Designing a nanobody against HisH

The site on bacterial HisH, a subunit of imidazole glycerol phosphate synthase, poses a mixed chemical problem. It is mostly a glycine-rich loop, in which exposed backbone and a proline lie among acidic and basic side chains. A binder must make up for the water it displaces from these polar groups while accommodating charges of both signs.

Target sequence: MSIAIADFGIGNIKSVRRLFEHIGVEAEIVHEPAGLEGAQKLVLPGVGAFDAGVAAIDDGGWRPVLDRLALEAKIPVLGICLGMQLLCRGSDEGSRPGLGWVPADVQAFSLQGTGLKVPHMGWALVTPTQDNPLLPLGEEEQLFYHTHSYHAVCDSPDKVLATSHYGYNFASAIRNGNVFGTQFHPEKSHRFGMALLKRFSELA

Starting nanobody: QLQLVESGGGLVQAGGSLRLSCTASGSYDKMGWFRQGPGKEREFVAVIFLQGGKIYYVDSVKGRFTISRDNAKNTLYLQMNSLKSEDTAVYYCAAKQNPFFASRYWGKGTRVTVSS

Numbering runs sequentially along each chain, not by an antibody scheme. Structures and outcomes alike are computed rather than measured, with each effect judged by comparing predicted interfaces. Every trial makes replacements in the binder and is compared with the reference, the best design so far, which is initially the starting nanobody.

1. What does Phe49Ile do? Predicted affinity decreases sharply. The binder's Phe49 rests against target Ser95, Arg96 and Pro97, whereas the isoleucine variant cannot be placed reliably on the target. Both side chains are hydrophobic, so shape is the likely issue: a flat ring can cover a proline and the stem of an arginine in a way that a shorter, branched chain may not.

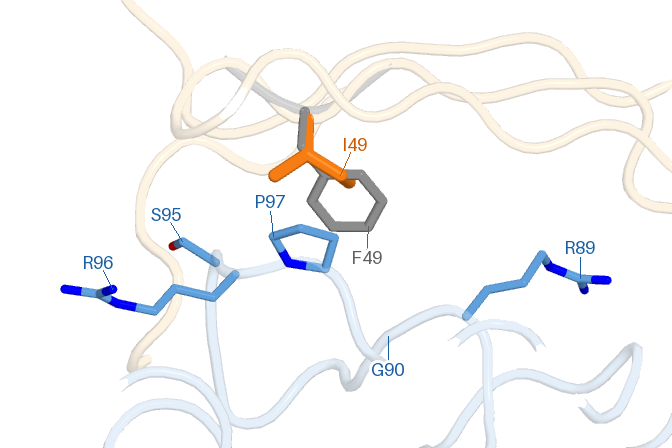
Phe49Ile is overlaid on the reference pose, with the old side chain gray, the new one orange and target residues, including Ser95, Arg96 and Pro97, blue. Here and below, any dashes link polar atoms that lie close in one sampled model; the discussion ignores those that don't recur across predictions.

2. How do Lys30Arg, Gly52Arg and Phe101Ser fare together? They cause a large decrease in predicted affinity. Of the original residues, only Lys30 has a steady contact, a hydrogen bond to the backbone of target Ser91. The variant has no dependable pose, and the contacts do not reveal which replacement is responsible.

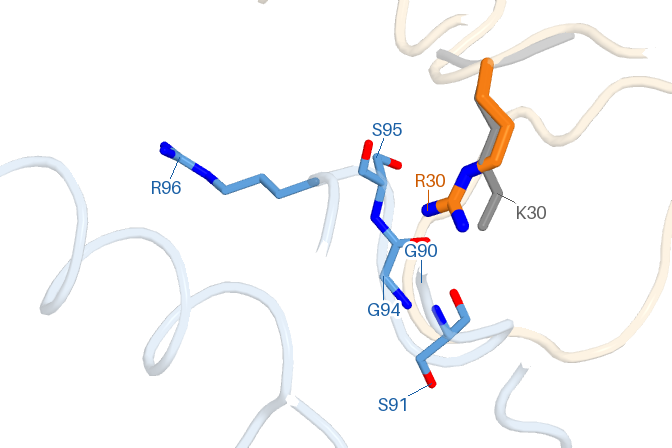
Lys30Arg is overlaid near target Ser91 and Gly94.

3. What follows from Asp29Gln, Phe49Glu and Gln51Glu? Predicted affinity falls steeply. In the reference, binder Asp29 hydrogen-bonds to target Ser95, while binder Phe49 and Gln51 both lie against target Arg96. Glutamates might seem natural partners for that arginine, but no convincing complex emerges. Trading the ring beside target Pro97 for a charge that is costly to bury is a plausible cause, though it is not isolated here.

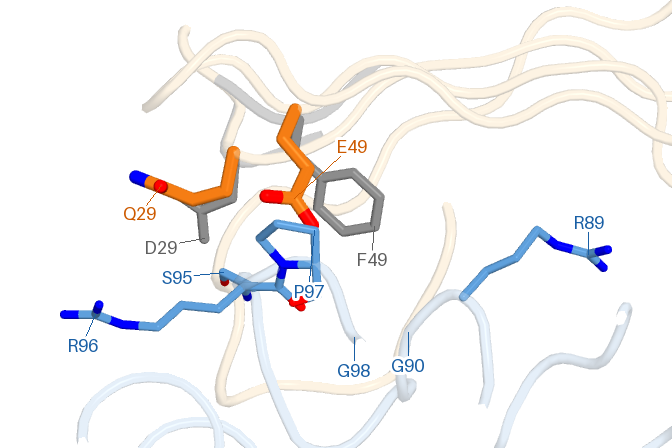
Phe49Glu and Asp29Gln are superimposed beside target Ser95, Arg96 and Pro97.

4. What happens with Lys30Arg and Gln51Glu as a pair? Predicted affinity decreases. The original lysine bonds to the backbone of target Ser91 and the glutamine touches target Arg96, but where the new side chains sit is uncertain. One replacement preserves charge and the other roughly preserves shape, so the loss in this setting has no obvious explanation.

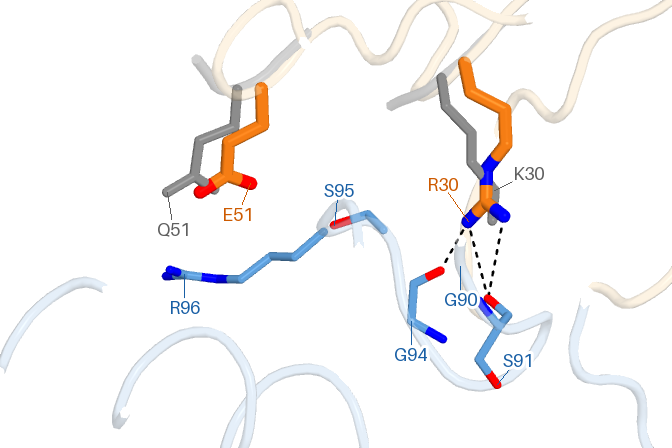
Lys30Arg and Gln51Glu appear with target Ser91, Gly94 and Arg96.

5. How does the binder respond to Pro99Ser with Arg104Tyr? Its predicted affinity decreases greatly. Binder Pro99 lies against target Gly94, and binder Arg104 forms a salt bridge with target Asp92; the variant finds no clear placement. Tyrosine cannot supply the positive charge, and serine restrains a loop less than proline does. Either change could contribute.

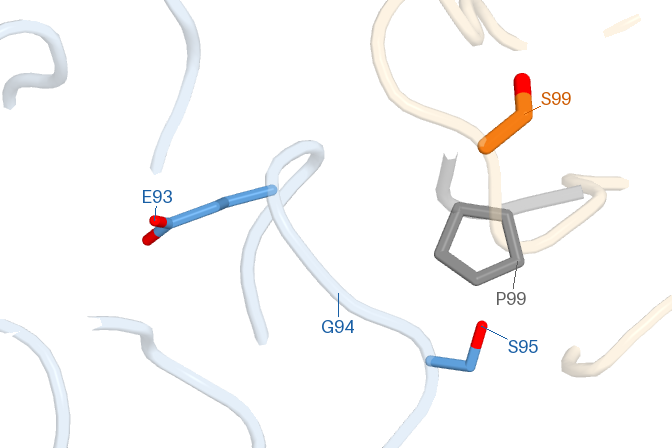
Pro99Ser is overlaid beside target Glu93, Gly94 and Ser95.

6. What is the effect of Phe100Arg alone? The result is a large drop in predicted affinity. Binder Phe100 has no steady contact with the target, and the arginine variant has no reliable pose, so direct contacts do not explain this. An indirect effect on this design's third binding loop is possible.

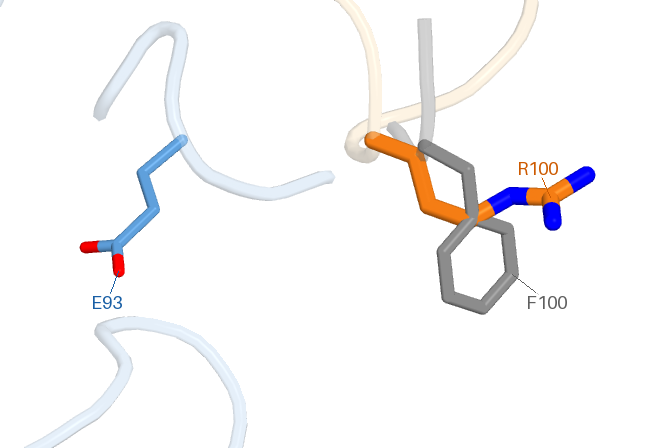
Phe100Arg is superimposed near target Glu93.

7. What comes of combining Asp29Gln, Lys54Ile and Tyr56Val? Predicted affinity decreases markedly. In the reference, binder Asp29 engages target Ser95 and binder Lys54 touches target Pro97. Binder Tyr56 fits against target Arg89 and Gly100 and hydrogen-bonds to the backbone of target Gly98 and Leu99. The variant's position is unresolved. Valine has neither the reach nor the hydroxyl of tyrosine, making it a reasonable suspect among the three replacements.

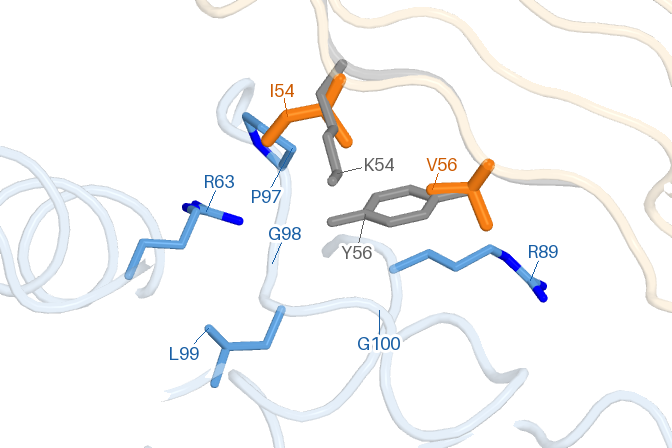
Tyr56Val and Lys54Ile are overlaid near target Arg89, Pro97, Gly98 and Leu99.

8. Where do Phe49Thr, Tyr56Leu and Pro99Phe lead? They lead to much lower predicted affinity. The original residues together cover the target loop from Gly94 to Gly100, and without them no trustworthy pose appears. Losing the aromatic rings at binder positions 49 and 56 probably removes much of the fit, although the bulkier residue at 99 may also matter.

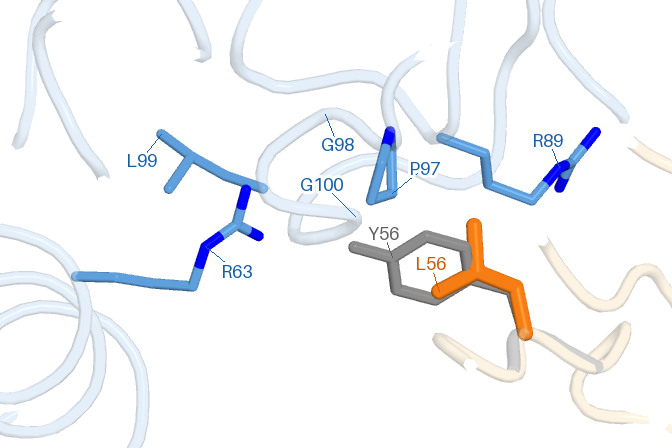
Tyr56Leu is superimposed beside target Arg89, Gly98, Leu99 and Gly100.

9. What about Tyr56His, Pro99Gln and Arg104Lys? Predicted affinity drops far below that of the reference. The replaced residues meet target Arg89 and Gly98 to Gly100, target Gly94, and target Asp92, respectively; the new contacts cannot be assigned. Histidine keeps a ring and lysine keeps a charge, so exact geometry may matter, but the simultaneous loss of proline prevents a firm conclusion.

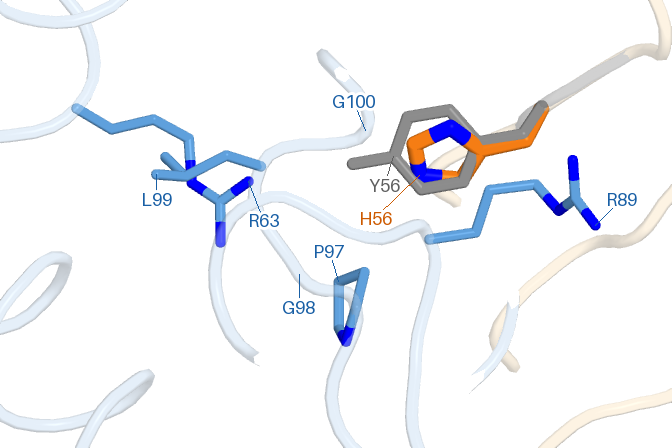
Tyr56His is overlaid near target Arg89, Gly98, Leu99 and Gly100.

10. What do Gly52Arg and Lys54Ile do together? Predicted affinity increases, and this design becomes the reference. Where glycine had no steady contact, binder Arg52 reaches target Asp58, though it also approaches the like charge of target Arg63. Binder Ile54 keeps the contact with target Pro97 and adds target Arg63. Elsewhere, target Gly94 gains a backbone hydrogen bond from binder Lys30 and contact with binder Lys96. An uncharged side chain plausibly suits the space between a proline and an arginine better than lysine does, but this trial alone cannot divide the credit.

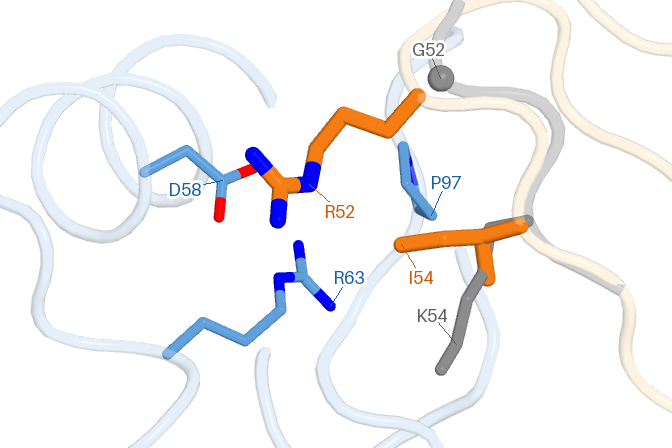
Lys54Ile and Gly52Arg are shown with target Asp58, Arg63 and Pro97.

11. How does Arg52Tyr compare? Predicted affinity stays about the same, and the reference keeps Arg52. The tyrosine leaves target Asp58 and Arg63 to lie against target Arg96 and Pro97. Meanwhile, the newly gained contacts with target Gly94 disappear, as does the contact of binder Gln51 with target Arg96. The gains and losses may simply cancel.

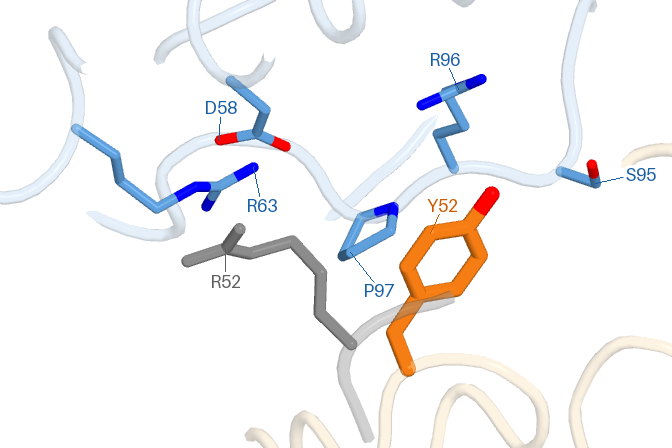
Arg52Tyr appears among target Asp58, Arg63, Arg96 and Pro97.

12. What does Lys30Arg do on its own? It increases predicted affinity and is carried forward. Like the lysine, the arginine hydrogen-bonds to the backbone of target Ser91 and Gly94. Around it, binder Phe49 trades target Ser95 for target Arg89, binder Asp29 loses its hydrogen bond to target Ser95, and binder Lys96 no longer rests on target Gly94. Arginine's broad, flat end may span the backbone oxygens more comfortably. Any such advantage seems to depend on context, since the same replacement is part of the decreases in trials 2 and 4.

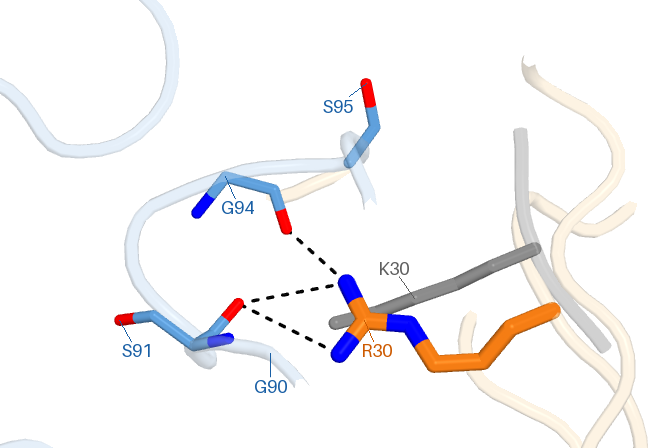
Lys30Arg is shown beside target Gly90, Ser91, Gly94 and Ser95.

13. What results from Gln51Glu, Ile54Arg and Pro99Ser? Predicted affinity decreases steeply. In the reference, binder Gln51 touches target Arg96 and Pro97, binder Ile54 touches target Arg63 and Pro97, and binder Pro99 touches target Glu93 and Gly94. The variant cannot be positioned with confidence. Restoring a positive charge near target Arg63 could be unfavorable, as could loosening the binder's loop at position 99.

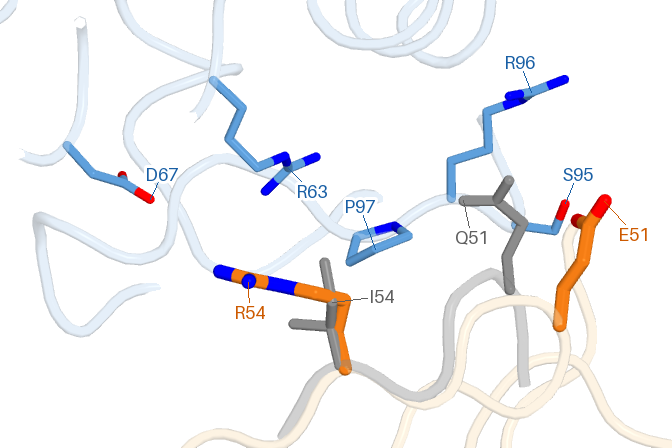
Ile54Arg and Gln51Glu are overlaid near target Arg63, Arg96 and Pro97.

14. What if Gln51Glu comes with Asn98Ala and Phe100Arg? Predicted affinity increases, and all three replacements enter the reference. Binder Glu51 stays against target Arg96 and Pro97 and adds a salt bridge to that arginine. Binder Ala98 only grazes target Ser95, where asparagine had no steady contact, and position 100 still has none. The salt bridge is the most visible explanation, but it is not tested alone. Phe100Arg, so costly in trial 6, is accommodated here for reasons the contacts do not show.

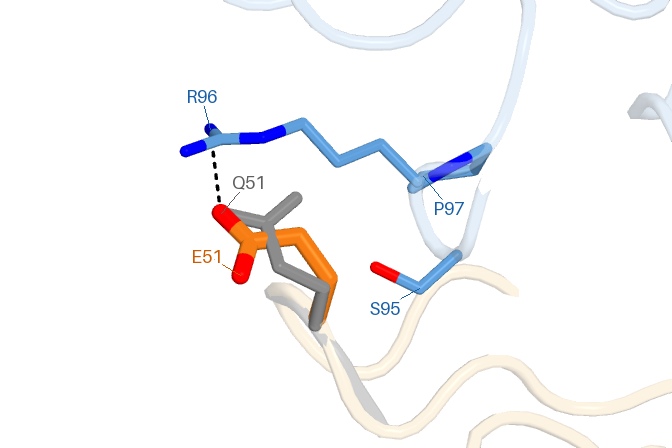
Gln51Glu appears with target Ser95, Arg96 and Pro97.

15. How do Arg30Leu and Arg104Lys affect the design? A large decrease in predicted affinity follows. Binder Arg30 bonds to the backbone of target Ser91 and Gly94, and binder Arg104 pairs with target Asp92; the variant yields no dependable complex. A leucine side chain cannot donate hydrogen bonds, and lysine meets a carboxylate with a different geometry from arginine. Either or both may account for the loss.

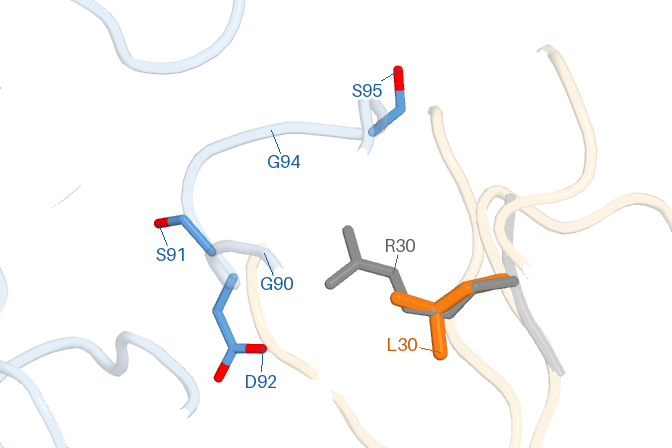
Arg30Leu is superimposed beside target Ser91, Asp92 and Gly94.

16. What happens when Arg52Gly restores the original residue? Predicted affinity is essentially unchanged, and the reference retains arginine. Binder Arg52 by now forms a salt bridge with target Asp58 while remaining near target Arg63, whereas glycine makes no lasting contact. Attraction and repulsion may roughly balance. This suggests, without proving it, that Lys54Ile supplies most of the gain in trial 10.

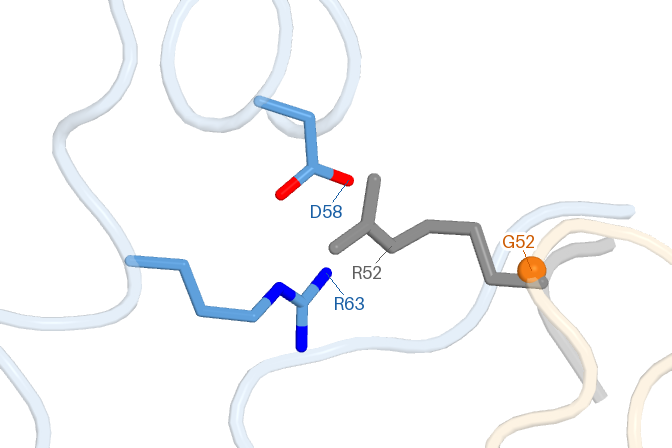
Arg52Gly is shown with target Asp58 and Arg63.

17. What is the effect of Phe49Ile, Ile54His and Tyr56His? Predicted affinity decreases greatly. In the reference, binder Phe49 covers target Arg89, Gly90, Arg96 and Pro97, binder Ile54 adjoins that proline, and binder Tyr56 bonds to the backbone of target Gly98 and Leu99. No reliable pose remains after the replacements. Phe49Ile is damaging by itself in trial 1 and may be enough here, so the histidines' share is unknown.

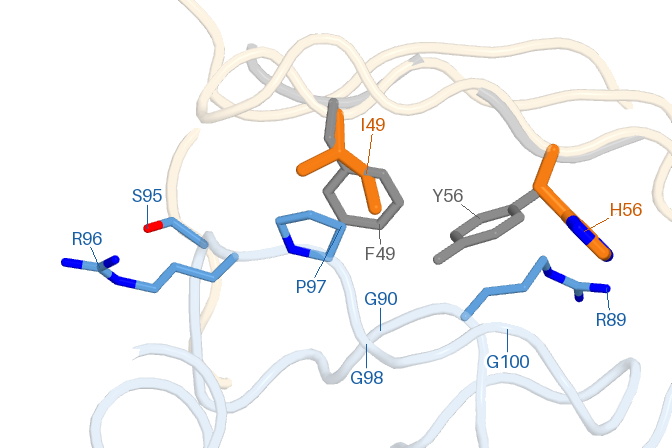
Tyr56His and Phe49Ile are overlaid near target Arg89, Arg96, Pro97 and Gly98.

The best design overall comes from trial 14 and carries Lys30Arg, Gln51Glu, Gly52Arg, Lys54Ile, Asn98Ala and Phe100Arg. Its predicted affinity is far higher than that of the starting nanobody, and its interface is modelled with confidence.

Final sequence: QLQLVESGGGLVQAGGSLRLSCTASGSYDRMGWFRQGPGKEREFVAVIFLERGIIYYVDSVKGRFTISRDNAKNTLYLQMNSLKSEDTAVYYCAAKQAPRFASRYWGKGTRVTVSS

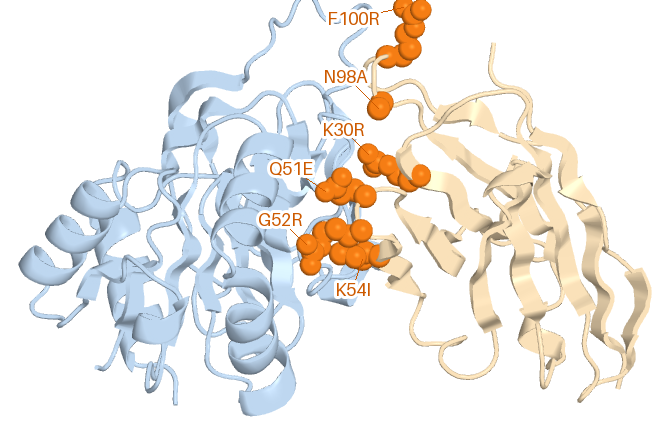
The whole final complex shows the target in pale blue and the binder in pale orange, with side chains that differ from the start as orange spheres.

Against this target, the predictions favor an aromatic core: binder Phe49 over target Arg89, Arg96 and Pro97, and binder Tyr56 reaching the backbone of target Gly98 and Leu99. Around it they favor arginine at binder position 30 to bond with the backbone of target Ser91 and Gly94, isoleucine at 54 beside target Pro97, glutamate at 51 opposite target Arg96, and arginine at 104 opposite target Asp92. Single replacements support the choices at 30 and 49, while the others rest on combined changes. Binder Asp29, Phe44 and Lys96 also contact the loop but are not tested individually, and position 52 accepts arginine, tyrosine or glycine about equally.

The predictions disfavor designs that shrink the rings at binder positions 49 and 56, remove the hydrogen-bond donor at 30, put a positive charge at 54, or replace Pro99 or Arg104, although most of these changes appear only in combination. They also caution against judging a replacement apart from its neighbors: the binder's Arg30, Glu51 and Arg100 each occur both in designs with decreased predicted affinity and in the design the predictions favor most.